# Shaping a minibinder for a heavy-metal-associated domain

The target is a heavy-metal-associated domain-containing protein from a Chloroflexota bacterium, or possibly one domain of it. The site combines a cysteine- and histidine-bearing patch with an acidic helix end and neighbouring loops.

Target sequence: MAATSTLTRTAPDISCEHCANAITGALTAIDGVAAVSVDVDEKRVDVEYDAAATTDEQIDAVLEEEGYPPLR

Starting binder, 89 residues: NPEEEEEEEDPSFEGKLRRFIRKIRRIIIRRLGHILLAFRDFLRKAREGSEEERERYLRKFIKDAIGLIINMIKNIIREHIKFLEEVLQ

Predicted complex (target, then binder):
């Protein structure tokens, strides 16, 4: 029984719901990502993922590529 | 996309330049697309709302568009820096 891992990141360049939609689309496309939630007001991204299929580094790289680099 | 994958692996100046141009084009197209969607959202809401609501929706659209333009500029600058770092190494 594989445990679902969670990741929380702040991406300060998030400014509106269209940013959130772009992030959700890009992260959901990653194999192993089960759920994505974006809070525009808090500029926070929450990701549920299967650690056997992907890593937090891969998720961070996709955020960076989409133009929303997360805080370290 | 086979062409993008070949370009990602090409270490030459031409490969670096092609990747840079592709990334800049992607940033511009995506952010302009987001602004157009925000404008369509504004137009739909403005047709359904009162005059006070229309002014509120207009202010929201302008704020969102400015944020998207700033994000576009930041990402273009970030890609220019990455390109210079690749070329100068």
């Amino acid at each position: 029984m594989a445990a679902t891992s969670t990741l929380t990141r702040t991406a300060p360049d998030i400014s509106c719901e269209h940013c959130a939609n772009a992030i959700t689309g890009a992260l959901t496309a990653i194999d192993g990502v089960a759920a994505v939630s974006v809070d525009v007001d808090e500029k926070r991204v929450d990701v549920e993922y299967d650690a056997a299929a992907t890593t937090d580094e891969q998720i961070d790289a996709v955020l960076e590529e989409e133009g929303y680099p997360p805080l370290r | 996309n086979p062409e993008e994958e070949e370009e990602e692996e090409d270490p030459s100046f031409e490969g670096k330049l092609r990747r840079f141009i592709r990334k800049i084009r992607r940033i511009i197209i995506r952010r302009l697309g987001h602004i157009l969607l925000a404008f369509r959202d504004f137009l739909r809401k403005a047709r359904e709302g009162s005059e006070e609501e229309r002014e509120r929706y207009l202010r929201k659209f302008i704020k969102d568009a400015i944020g998207l333009i700033i994000n576009m500029i930041k990402n273009i600058i970030r890609e220019h820096i990455k390109f210079l770092e690749e070329v100068l190494q």

All structures and binding outcomes here are computed, not measured.

At the start, binder helix 2 faces target H18, E65, E66 and Y68, while helix 3 meets target D13, C16, G67 and P69. Each trial makes swaps in the parent sequence, the best binder so far.

## The cysteine patch and acidic rim

How does R26Q/L37H/K60T/L68I compare with the parent sequence?

Result: It falls short in predicted affinity. In the parent, binder R26 forms a salt bridge with target E65, and binder L68 rests against target C16. Disturbing either could matter, but the variant cannot be placed reliably, so the cause stays open.

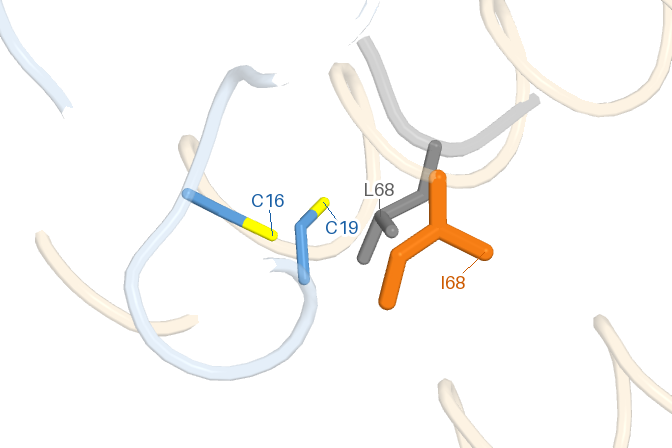
L68I near target C16 and C19, with the old side chain gray, the new one orange and target residues blue. In every panel, a dashed line is a polar contact in that particular model; the text follows the consensus of the predictions, so the two can differ.

Does R31K/H34N/L37E/K60Q affect binding?

Result: It doesn't appear to in the prediction, so the parent stays. Binder K31 hydrogen-bonds to target Y68 but lacks arginine's bond to the target E66 backbone. Position 34 gives up packing against target H18, while binder D64 gains a hydrogen bond to that histidine and binder L68 meets target C19. Gains and losses may cancel.

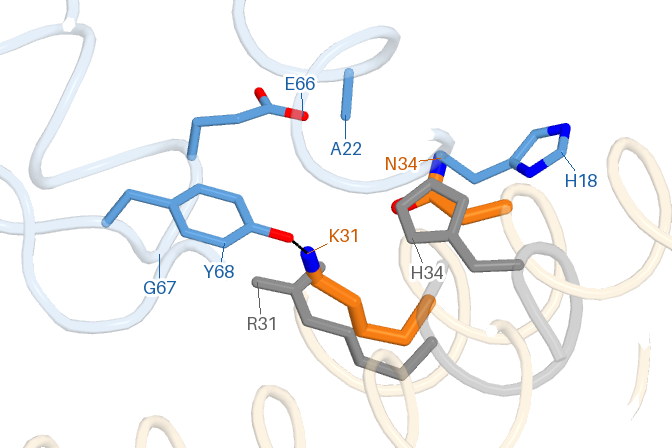
R31K/H34N with target H18, A22, E66 and Y68.

Does R30V/D41N/K74R leave binding unchanged?

Result: No, predicted binding goes down. Valine cannot reproduce binder R30's salt bridge to target E66, and the other swaps alter partners of target H18 and D13. No trustworthy complex emerges to show which change matters.

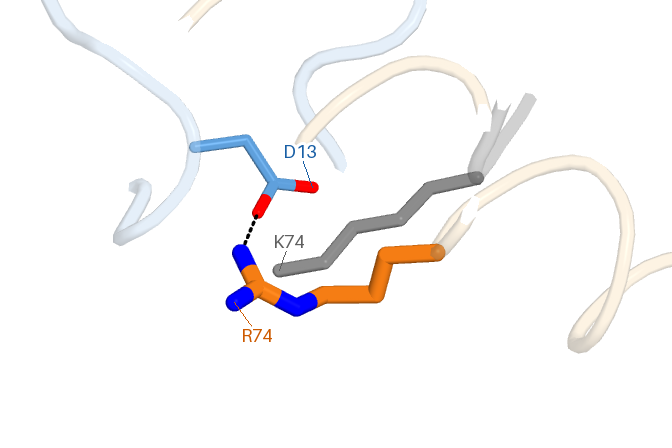
K74R beside target D13.

Is R30H/R31Y/R78I a gain-of-affinity combination?

Result: No, it reduces predicted affinity. The replaced arginines engage target E66, Y68, D13 and P69. The variant's placement is uncertain, but shedding positive charge opposite an acidic surface is a plausible cost.

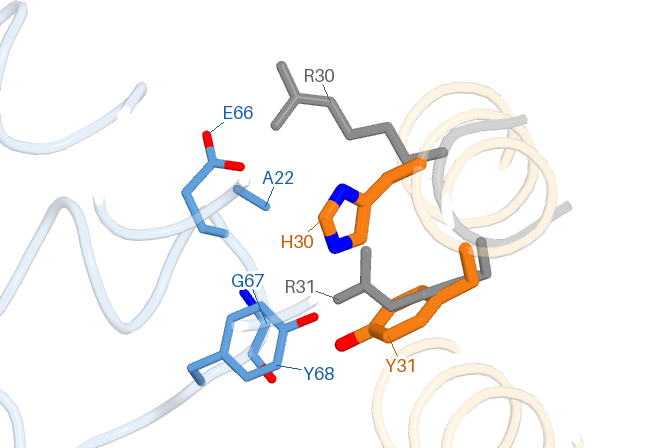
R30H/R31Y overlaid on the parent's pose, near target A22, E66 and Y68.

What is the verdict on R31K/E55L/G67A?

Result: Beneficial in the prediction, and this becomes the parent sequence. Binder K31 hydrogen-bonds to both target Y68 and the target E66 backbone. Binder A67 sets its methyl group against target C16, where glycine only grazes target S15; alanine also generally favors a helix. Binder D64 gains a hydrogen bond to target H18, binder L68 leaves target C16, and binder L55 makes no lasting contact. No swap can take sole credit.

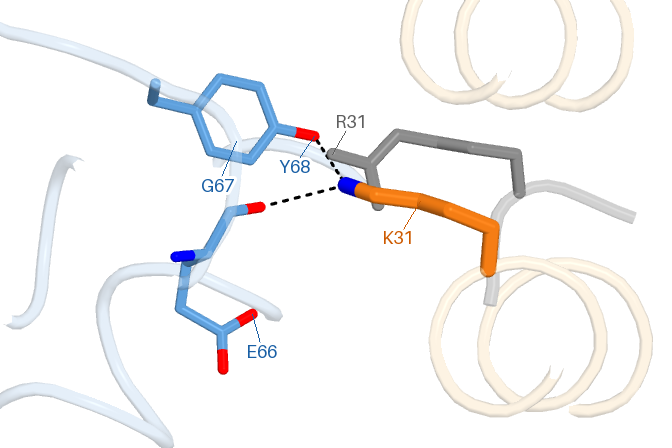
R31K with target E66, G67 and Y68.

## Around the target's histidine and beyond

How does D64K compare with the parent sequence?

Result: It falls far short in predicted affinity. Binder D64 lies against target C16 and hydrogen-bonds to target H18. Lysine is longer, oppositely charged and unable to accept that bond, which may explain why no convincing complex forms.

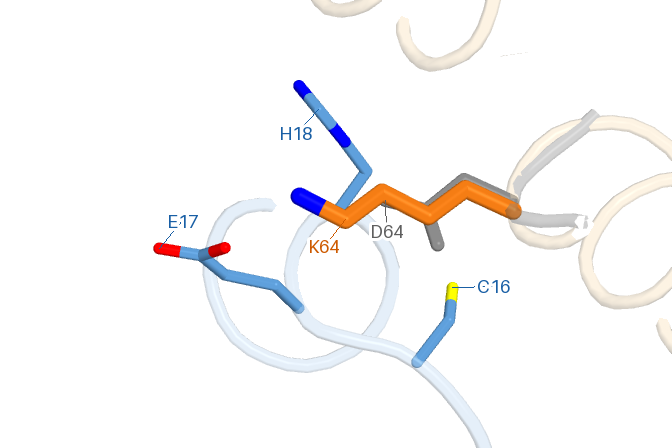
D64K overlaid on the parent's pose, near target C16, E17 and H18.

Does D41S/A67R/K74M/N75E affect binding?

Result: It seems to: modelled binding weakens sharply. Methionine cannot keep the salt bridge to target D13, arginine may crowd target C16, and hydrogen bonds to target H18 and G67 are at risk. Without a dependable structure, these remain inferences.

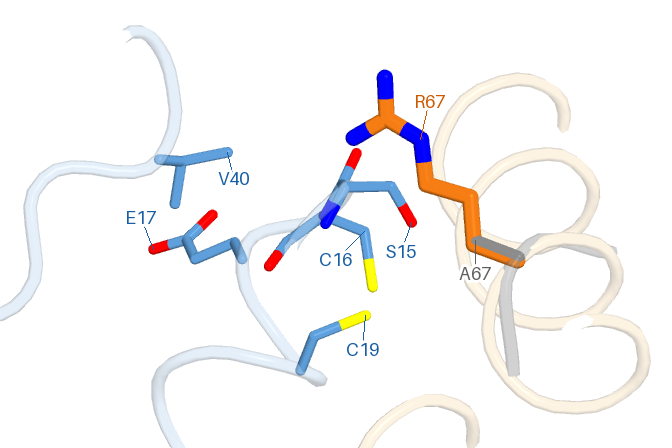
A67R overlaid on the parent's pose, near target S15, C16, E17 and C19.

Does E53D leave binding unchanged?

Result: Yes, predicted binding is about the same, and the parent stays. The swap shortens a helix 3 side chain while keeping its charge, and neither version steadily touches the target.

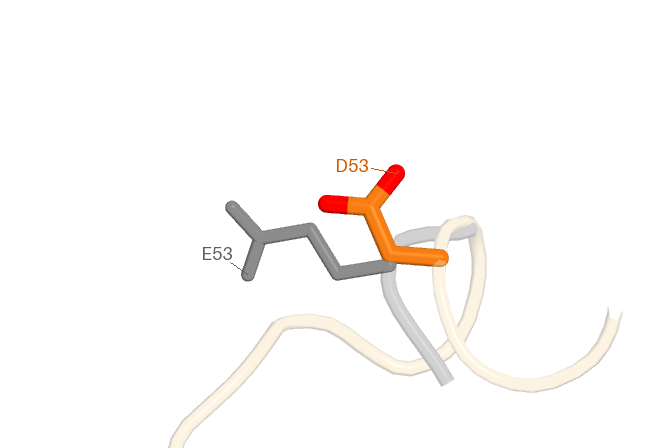
E53D, with no target residue close enough to draw.

Is H34N a gain-of-affinity swap?

Result: Yes, predicted affinity improves, and the swap joins the parent sequence. Histidine rests against target A22, whereas the smaller asparagine only brushes target A22 and E66. Binder R30, a helical turn away, gains packing against target E66, so the extra room may help neighbours settle. The same swap brings no net gain in the earlier combination, suggesting that context matters.

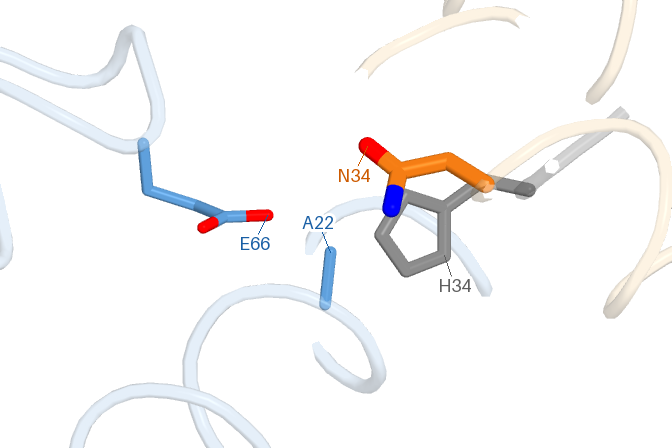
H34N with target A22 and E66.

## The acidic rim and adjoining loops

What is the verdict on R26F/R30K/K31R/N75F?

Result: Strongly detrimental to predicted binding. Binder K30 keeps a salt bridge to target E66 but loses target E65, and binder R31 leans on target Y68 without hydrogen-bonding to it. Binder F26 only skims the acidic rim, while binder F75 packs there but forfeits the bond to target G67's backbone. Farther off, binder K60 loses its salt bridge to target E17, and binder D64 its bond to target H18's backbone. Aromatic bulk seems poor compensation for these polar contacts.

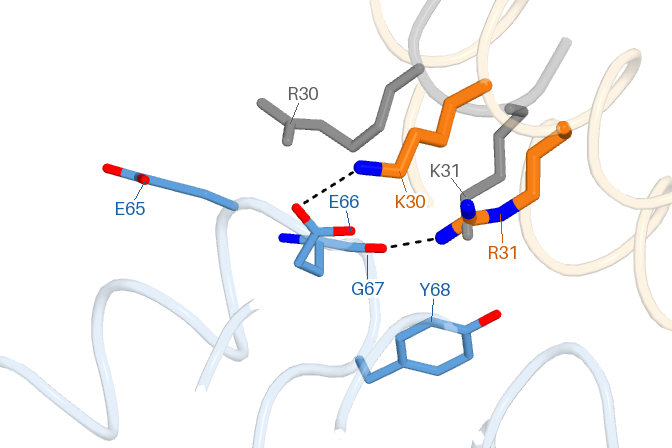
R30K/K31R with target E65, E66, G67 and Y68.

How does R30E/L68V/N71M/R78H compare with the parent sequence?

Result: It falls far short in computed affinity. No reliable arrangement is found, but glutamate at binder position 30 would likely repel target E65 and E66. The other swaps threaten packing against target C19, a hydrogen bond to target G67's backbone and a salt bridge to target D13.

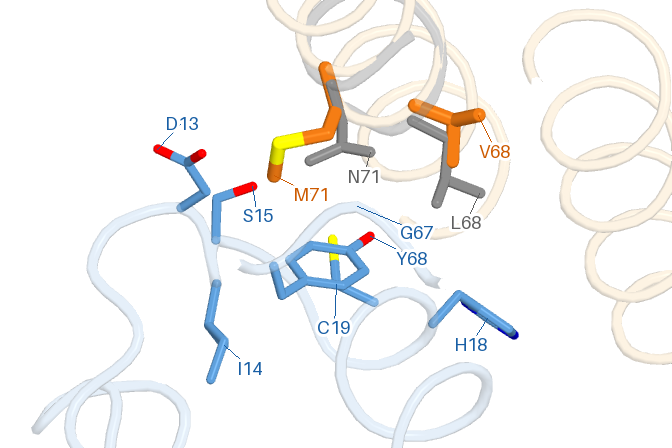
L68V/N71M overlaid on the parent's pose, near target C19, G67 and Y68.

Does R78I affect binding?

Result: It seems to: predicted binding weakens greatly. Binder R78 pairs with target D13 and lies against target P69, whereas isoleucine holds neither. Because this swap stands alone, it suggests that arginine's reach and charge matter here.

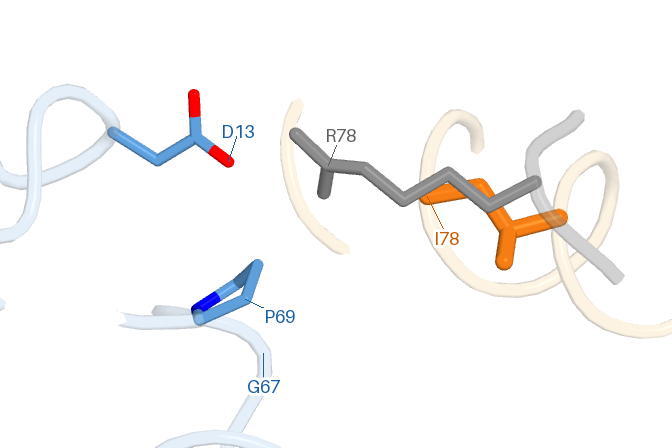
R78I with target D13, G67 and P69.

Does E7D/R30I/E53D leave binding unchanged?

Result: Yes, it is essentially unchanged in the prediction, and the parent stays. Binder I30 only grazes target E65 and E66, giving up arginine's salt bridges and backbone hydrogen bond. The other swaps lie outside the interface. Those salt bridges therefore look dispensable in this setting.

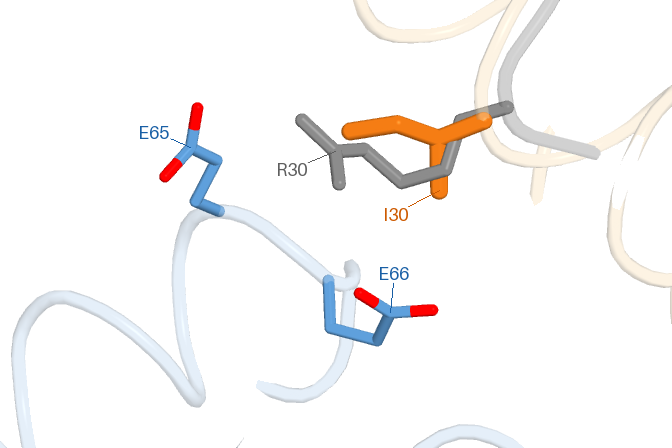
R30I beside target E65 and E66.

Is R26Q/R30K/D41A/N75S a gain-of-affinity combination?

Result: No, it greatly reduces predicted affinity. Alanine cannot make binder D41's hydrogen bond to target H18, and serine may be too short to reach target G67's backbone as binder N75 does. The other swaps alter residues facing target E65. The complex is too uncertain to separate these effects.

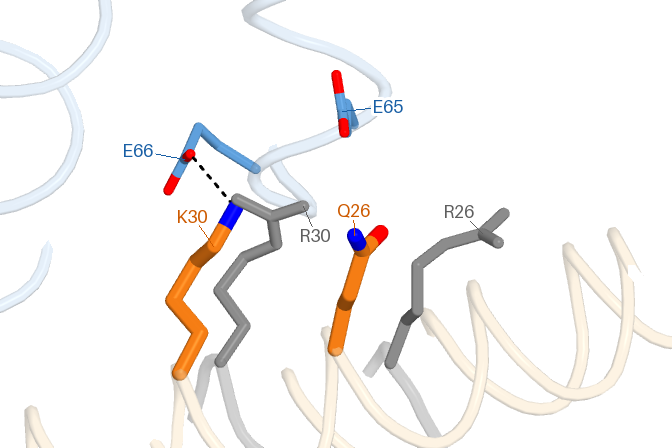
R26Q/R30K near target E65 and E66.

What is the verdict on E7D/E9K/R30I/R40I?

Result: Beneficial for predicted binding, and all four swaps enter the parent sequence. Binder I30 replaces arginine's salt bridges with simple packing against target E65, which binder R26 now also lies against. Binder positions 7, 9 and 40 have no steady partner before or after. Since E7D/R30I also appears in a neutral trial, E9K or R40I may contribute, though the contacts do not show how.

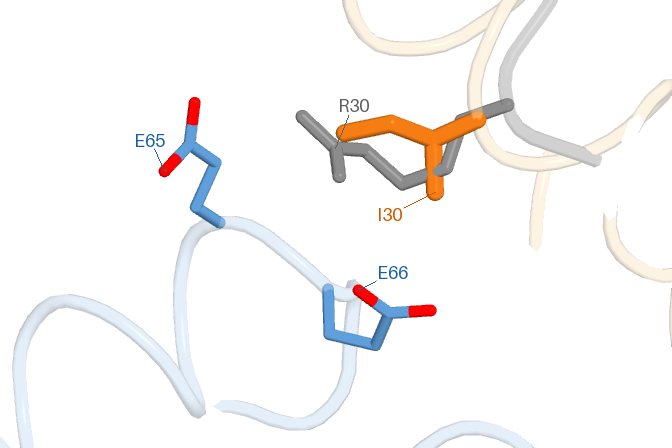
R30I with target E65 and E66.

How does I21R/I30R/L36R compare with the parent sequence?

Result: It falls short in predicted affinity. Binder R30 regains salt bridges to target E65 and E66, but binder R26 loses its hold on the former and binder N34 its hydrogen bond to the latter. These neighbours may compete for partners. Binder R21 and R36 do not engage the target, though replacing hydrophobic residues with charges could unsettle the binder's fold.

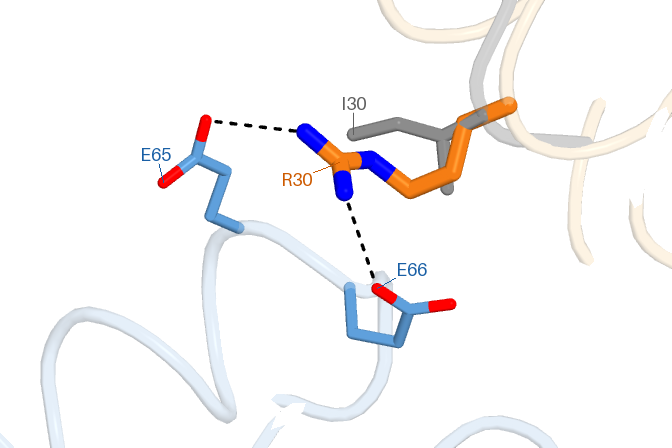
I30R with target E65 and E66.

## The whole interface

The best design carries E7D/E9K/R30I/R31K/H34N/R40I/E55L/G67A and is predicted to bind far better than the start.

Final sequence: NPEEEEDEKDPSFEGKLRRFIRKIRRIIIIKLGNILLAFIDFLRKAREGSEEERLRYLRKFIKDAIALIINMIKNIIREHIKFLEEVLQ

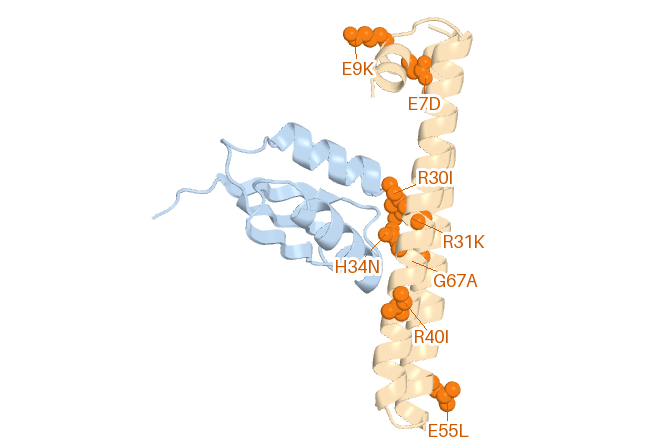
The final complex, with the target pale blue, the binder pale orange and side chains that differ from the start as orange spheres.

The predictions most clearly favor a long, positive side chain at binder position 78, facing target D13, and a short hydrogen-bond acceptor at binder position 64, facing target H18. They also prefer asparagine to histidine at binder position 34.

With support only from combined swaps, they favor small A67 and hydrophobic L68 on the binder against the target's cysteines, binder K31, D41, N71 and N75 for hydrogen bonds, and binder R26, K60 and K74 opposite target acids. Binder position 30 accommodates either arginine or isoleucine.

The predictions argue against lysine at binder position 64, isoleucine at 78, and combinations that strip polar contacts, crowd target C16 or point negative charge at the acidic rim.